Reading a minibinder interface through its mutants

The target is a bacterial ATP-binding cassette domain-containing protein: MTHADDLRAWARGMYTIEAATELLIRGFVGKFAARGNPWVHTSTEPQGPGQVSAWIDFTAIPEEAGVLSGGERRFLLLAASLAEDVPVVLGDLVPGLDRDNLDLLLAAIAHAGGSHQHSDVRFNQDGSMSLGKGYLDSLHPWPPVLRAVQ

The starting design is a 67-residue minibinder: SPTYRIYIKFKRKGKNVRVTISLPDGHSIEIHLSGIPRSTTQARIKADYQPEIRAAIREVIEEAERQ

In silico complex, binder last:
Amino acid sequence: MTHADDLRAWARGMYTIEAATELLIRGFVGKFAARGNPWVHTSTEPQGPGQVSAWIDFTAIPEEAGVLSGGERRFLLLAASLAEDVPVVLGDLVPGLDRDNLDLLLAAIAHAGGSHQHSDVRFNQDGSMSLGKGYLDSLHPWPPVLRAVQ
Amino acid sequence: SPTYRIYIKFKRKGKNVRVTISLPDGHSIEIHLSGIPRSTTQARIKADYQPEIRAAIREVIEEAERQ
């Protein structure tokens, strides 16, 4: 299991957190999802049920990102706002993104809105509830992962 | 029996999690959960609050059918 896989496992099921986590994993070659960033938390201790070895505190980004380049800071603030109640002004941040990061942001917004999935509910004769998932084409799919960079 | 399409969305705010359950026709209901450490997975939240989530799903569907 990679560190990125641990972060994805933590994020799984919350669309906004999934999207923001994926932004950090993909943007800038994963620099800001890596261990050592002040918003990335890891543990080597045994984890209890429903706990993971890695997670992100997106609320730390506004205070801790001040030393980064303008493009890096803008990208991180947008991810933080998507994940948590971090206020931003879109008109200040979005125009500063390069084309690749803009493409990632559009995919993240579509994902956060749940454009790729729905749930279906059926009530059984005994009164119990059956819950299933269905898929939709995302309104803006994630870009392909470039394996040649590895 | 009929199948209902719903949307279930989780939104984290610190140690609080809002669960919104909505129907395509605009009916919705919210559950507000507190005391949820940031390290907690969504799968664990769903497991721990399954009765509340299932009750909310039933309630929003029943409300939509009453109109």
């Amino acid at each position: 299991m990679t560190h990125a896989d641990d972060l994805r496992a933590w994020a799984r099921g919350m669309y906004t957190i999934e999207a923001a986590t994926e932004l950090l994993i993909r943007g800038f070659v994963g620099k800001f999802a890596a261990r050592g960033n002040p918003w990335v938390h890891t543990s080597t201790e045994p984890q209890g049920p429903g706990q993971v070895s890695a997670w992100i505190d997106f609320t730390a980004i506004p205070e801790e990102a001040g030393v980064l380049s303008g493009g890096e800071r803008r990208f991180l603030l947008l991810a933080a706002s998507l994940a948590e109640d971090v206020p931003v002004v879109l008109g200040d941040l979005v125009p500063g993104l390069d084309r690749d990061n803009l493409d990632l942001l559009l995919a993240a917004i579509a994902h956060a809105g749940g454009s790729h999935q729905h749930s279906d509910v059926r009530f059984n004769q005994d009164g119990s509830m059956s819950l299933g998932k269905g898929y939709l084409d995302s309104l803006h799919p994630w870009p392909p992962v470039l394996r040649a960079v590895q | 029996s009929p199948t209902y399409r719903i949307y279930i969305k989780f939104k984290r705010k610190g140690k609080n999690v809002r669960v919104t359950i909505s129907l395509p026709d605009g009916h919705s209901i919210e559950i507000h959960l507190s005391g949820i450490p940031r390290s907690t997975t969504q799968a664990r939240i769903k497991a721990d609050y399954q009765p509340e989530i299932r009750a909310a799903i039933r309630e929003v569907i029943e409300e939509a059918e009453r109109q």

The binder's first strand pairs with the target strand spanning Q117 to F123, and its helix rests on target V121, F123 and M129. Its loops reach a second patch that includes target W10, W55, D57 and E84.

All structures and binding outcomes here come from computation, and none from measurement. Each mutant alters the incumbent, the best binder so far.

Is R5S/R58L harmful or helpful? Harmful, the prediction says. On the binder's first strand, R5 packs against and hydrogen bonds to target H118, which the short serine only grazes. In the helix, L58 still meets target F123 but loses arginine's contact with M129 and its hydrogen bond to the G127 backbone. Either loss could be responsible.

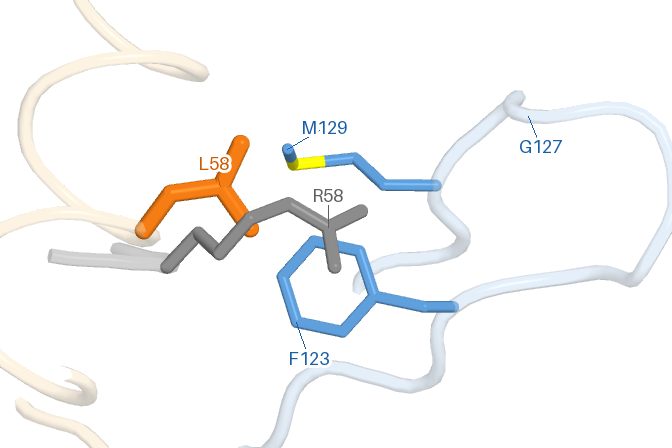
R58L near target F123, G127 and M129, with the old side chain gray, the new one orange and target residues blue. In every panel, a dashed line is a polar contact in that particular model; only those that persist from model to model count as bonds in the text.

How does Y4H/I29K stack up against the incumbent on binding? Ahead of it, by prediction, so both mutations are kept. Like tyrosine, binder H4 pairs its backbone with target V121 and lays a ring against F123. Position 29, on the third strand, has no lasting target contact either way, and binder K11 loses a salt bridge to target D85. The contacts do not explain the gain.

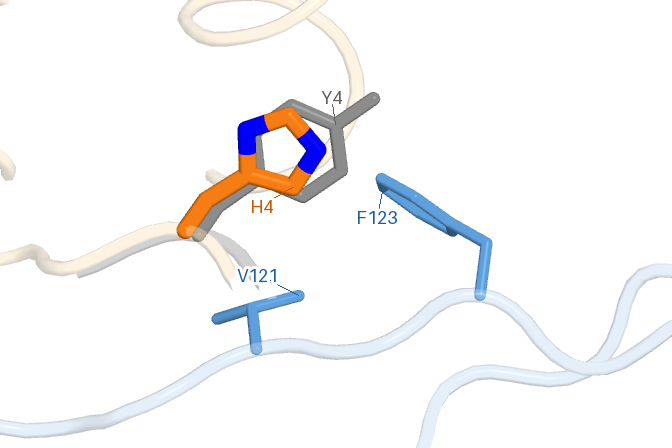
Y4H beside target V121 and F123.

What is the net effect of I6H/G14Y on binding? A large predicted loss. Binder I6 pairs with the target S119 backbone and packs against S119 and V121, while loop residue G14 just brushes target E84. The mutant has no reliable modelled placement. A polar ring may fit poorly where isoleucine sat, or the loop may need glycine's flexibility.

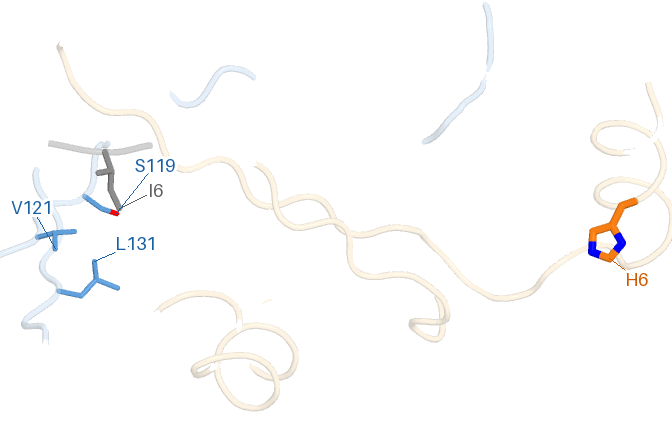
I6H, overlaid on the incumbent's pose, with target S119, V121 and L131.

What does R12G/R58V do to affinity? It sharply lowers the predicted affinity. Binder R12 rests on target E84, and R58 reaches target F123 and the G127 backbone. Glycine has no side chain to offer and valine is short and cannot hydrogen bond through its own, but the mutant cannot be placed confidently, so its contacts are unknown.

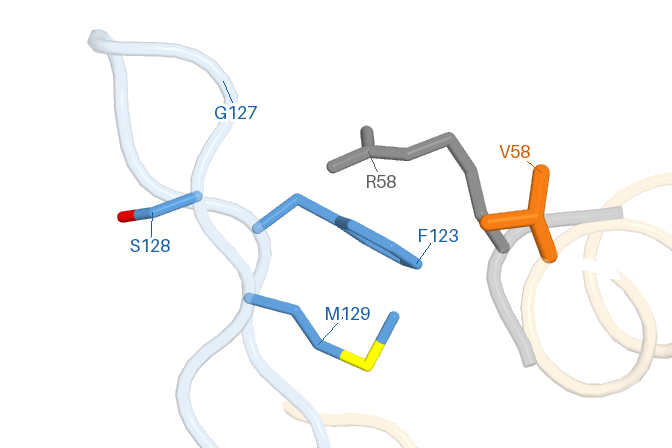
R58V with target F123, G127, S128 and M129.

Does R38V/R58K hurt or help? It is predicted to hurt. In the binder loop, V38 keeps the backbone hydrogen bond to target W10 and touches W55, but gives up salt bridges to D57 and E84. Binder K58 retains charge and target F123 packing, yet misses G127. New bonds elsewhere, including binder R5 to target D120, apparently fail to compensate.

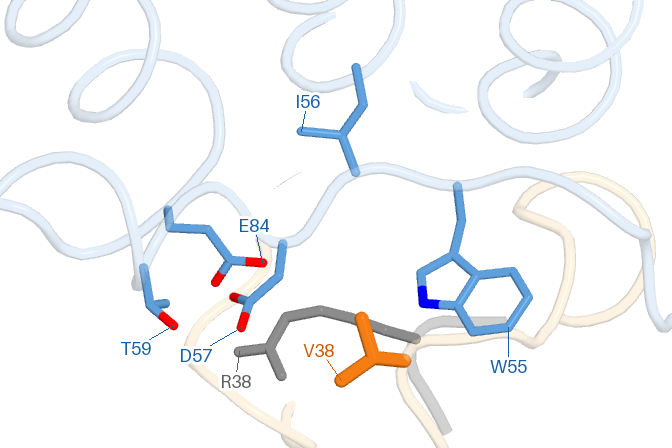
R38V with target W55, I56, D57, T59 and E84.

Where does K9Q/Q42F stand against the incumbent? Behind it in predicted binding. On the binder strand, Q9 preserves lysine's packing on target Y15 and hydrogen bond to the G113 backbone, though not its charge. In the helix, Q42 lies along target A11 through M14, whereas phenylalanine meets only R12 and G13. A rigid ring may follow this stretch less well.

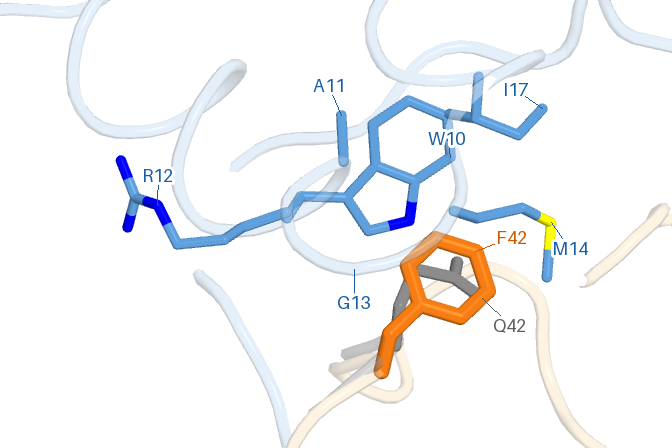
Q42F with target W10 through M14 and I17.

What net change in binding comes from K11I/R44M? Essentially none is predicted, and the incumbent stays. Isoleucine drops binder K11's hydrogen bonds to the target L82 and E84 backbones. In the helix, M44 packs on target G50, which arginine hardly reached. Either these contacts matter little or the changes cancel.

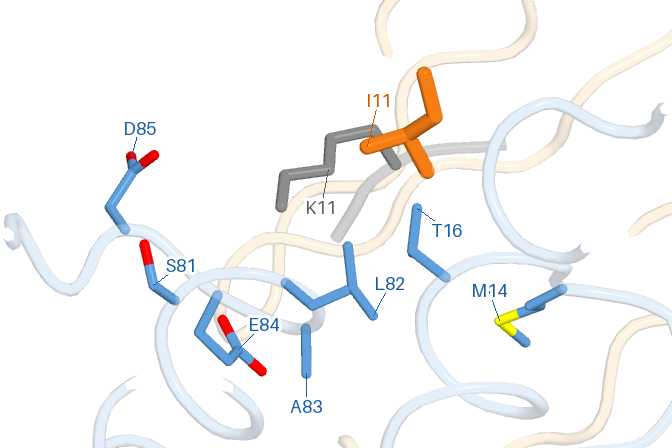
K11I with target M14, T16 and S81 through D85.

How does R5H/R44Y affect affinity? It lowers it in the model. Binder H5 still packs on target H118, and Y44 settles against target P49 and G50. Other contacts appear, while binder Y7 leaves target H118 and Q42 leaves target R12. The cause is unclear, but added packing evidently guarantees nothing.

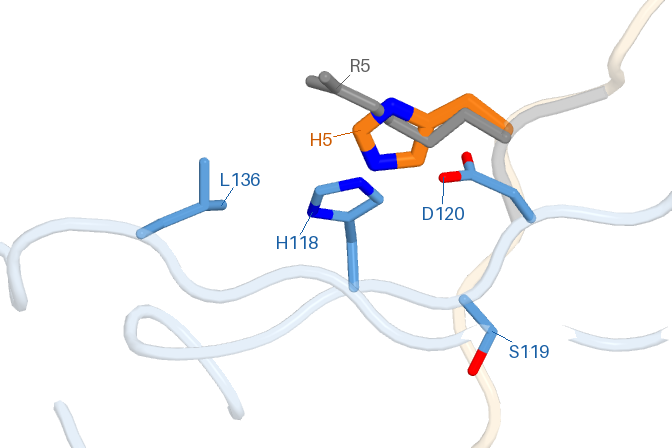
R5H with target H118, S119, D120 and L136.

Is F10P/R54E harmful or helpful? Helpful, according to the prediction, and this becomes the incumbent. Binder P10 touches target M14, as phenylalanine did. In the helix, E54 stays against target M129 but loses the hydrogen bond to its backbone, while binder K11 gains one to the target A83 backbone. Proline may stiffen the strand usefully, though neither mutation is tested alone.

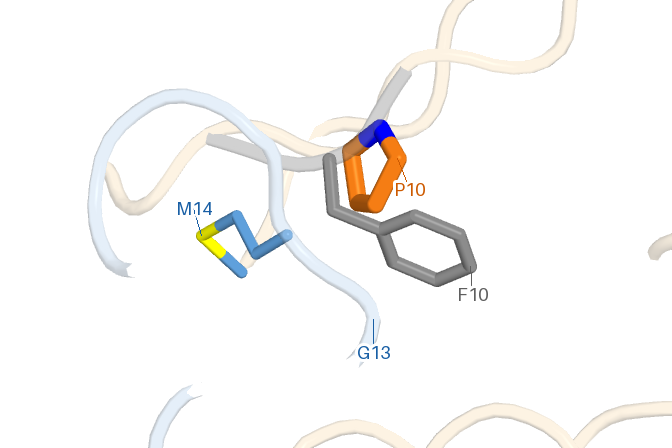
F10P beside target G13 and M14.

How does I8N/R58I compare with the incumbent? It falls far behind in predicted binding, with no trustworthy pose. Binder I8 only skims target Y15, S119 and L131, so a polar asparagine might instead disturb the binder's own packing. Isoleucine at 58 cannot supply arginine's bond to target G127, and its branching suits a helix less well.

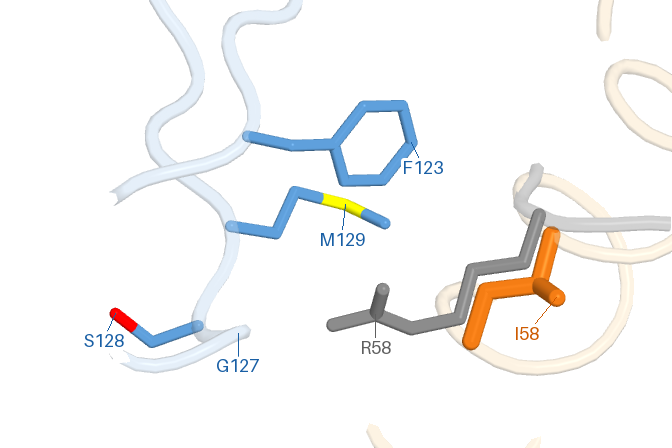
R58I, overlaid on the incumbent's pose, with target F123, G127, S128 and M129.

What is the net effect of I6L/K9Q? A loss in computed binding. Binder L6 keeps the contacts with target S119 and V121, and Q9 those with Y15 and G113. However, binder I61 slips off target V121, suggesting that leucine's shape unsettles the neighboring packing. The missing lysine charge could also contribute.

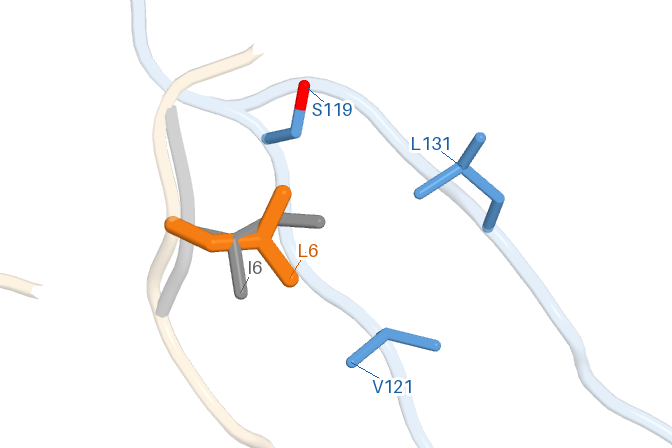
I6L with target S119, V121 and L131.

What does S1D/I61E do to affinity? Predicted affinity drops steeply. At the binder's N-terminus, aspartate loses serine's hydrogen bond to the target F123 backbone. In the helix, E61 still touches target F123, but both it and binder I57 lose V121. Putting a charge into this hydrophobic cluster is a plausible cause.

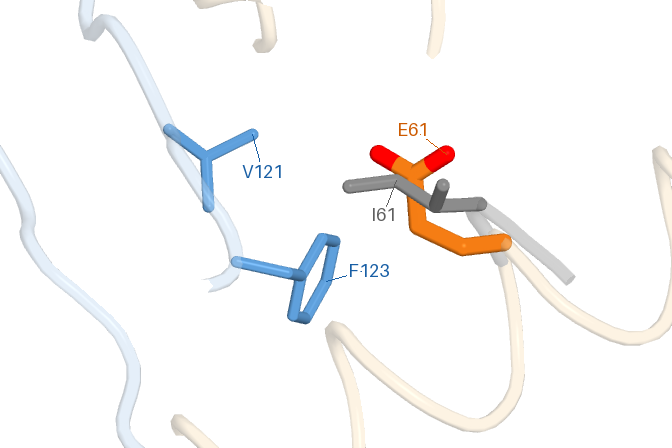
I61E beside target V121 and F123.

Does R12Y/Q42N hurt or help? It hurts, in the model. Binder Y12 leaves target E84 for M14 and I17. Binder N42 extends its packing and hydrogen bonds to the target A11 and R12 backbones. Meanwhile binder R38 loses its salt bridge to target D57, and K11 trades target A83 for D85. The rearrangement may cost more than the new bonds return.

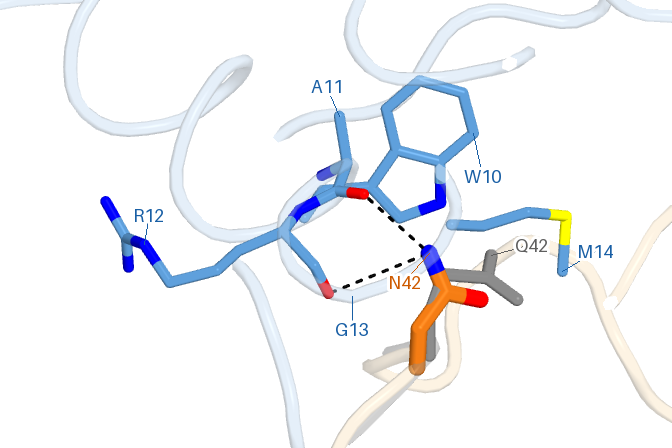
Q42N with target W10 through M14.

How does P10N/K46E stack up against the incumbent? Its predicted binding is weaker. Binder N10 keeps target M14 and adds a hydrogen bond to the G13 backbone, while E46 removes a positive charge near target K133. Both look favorable, so the contacts offer little explanation. Losing proline's rigidity, or binder K11's bond to target A83, may matter.

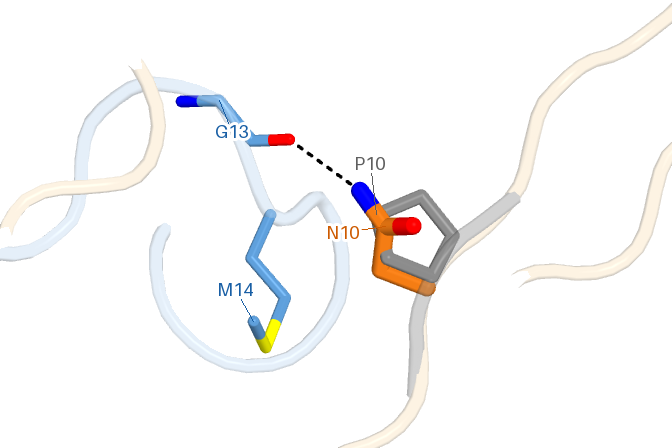
P10N beside target G13 and M14.

What net change in binding comes from I6V/R38K? A predicted loss. The smaller binder V6 retains strand pairing and target V121 contact but no longer packs on S119. Binder K38 holds target W10 and D57 and adds a hydrogen bond to T59, yet loses E84. Lysine's compact tip probably spans fewer partners than arginine's broad one.

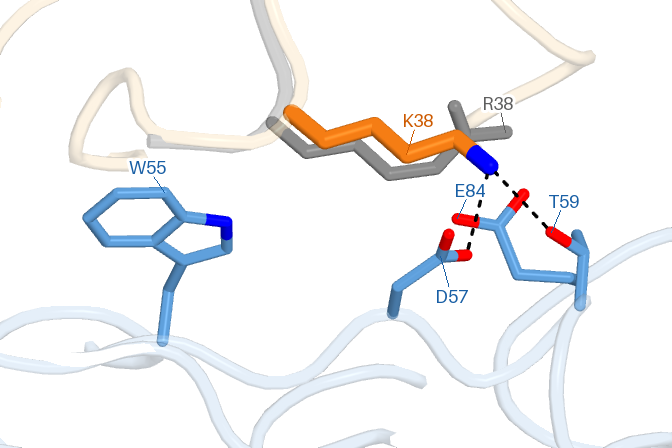
R38K with target W55, D57, T59 and E84.

How does K11Q/S39P affect affinity? It raises predicted affinity, and both mutations are carried forward. Binder Q11 gives up hydrogen bonds to the target L82 and A83 backbones and merely brushes M14. Binder P39 packs on target W55 as serine did, R38 shifts from target D57 to W55, and I8 now packs on target S119. Proline may hold the loop in a favorable shape, although the credit cannot be divided.

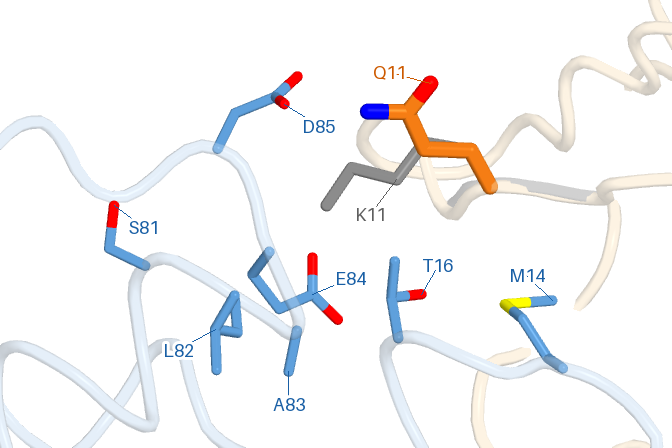
K11Q with target M14, T16 and S81 through D85.

Is R5Q/R38K harmful or helpful? Very harmful, by prediction. Binder Q5 touches target H118 without arginine's hydrogen bond. Binder K38 keeps the salt bridge to target E84 but loses the W10 backbone bond and the packing on W55 and E84. Loosening both patches at once may explain the size of the drop.

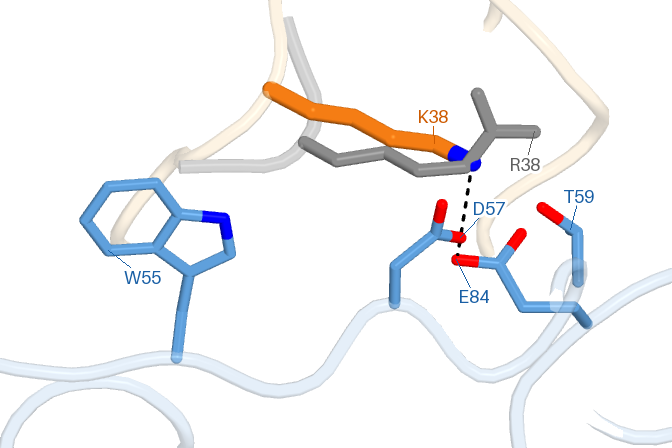
R38K with target W55, D57, T59 and E84.

The best design is Y4H/F10P/K11Q/I29K/S39P/R54E, which has a confidently modelled interface and is predicted to bind far better than the start: SPTHRIYIKPQRKGKNVRVTISLPDGHSKEIHLSGIPRPTTQARIKADYQPEIEAAIREVIEEAERQ

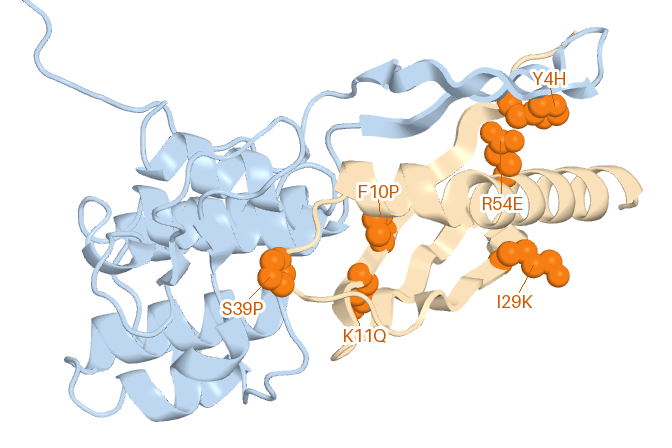
The final complex, with the target pale blue, the binder pale orange and side chains that differ from the start as orange spheres.

What does this target want from a binder? Because mutations come in pairs, single-position preferences are inferences. The predictions favor backbone pairing from binder positions 4 and 6 to target V121 and S119, with isoleucine at 6 and hydrophobic I57 and I61 covering target V121, F123 and M129. They favor arginine at binder 5 for target H118, at 58 for F123 and the G127 backbone, and at 12 and 38 for E84, with 38 also reaching W10 and W55. Binder K9 suits target Y15 and G113, and Q42 suits target R12 through M14. Prolines at binder 10 and 39 belong to improved mutants, while lysine at 11 and arginine at 54 appear dispensable.

The predictions discourage charge in the hydrophobic cluster, polar replacements for binder I6 or I8, and exchanging arginine at 38 or 58 even for lysine. They also warn against judging a mutation by its new contacts alone.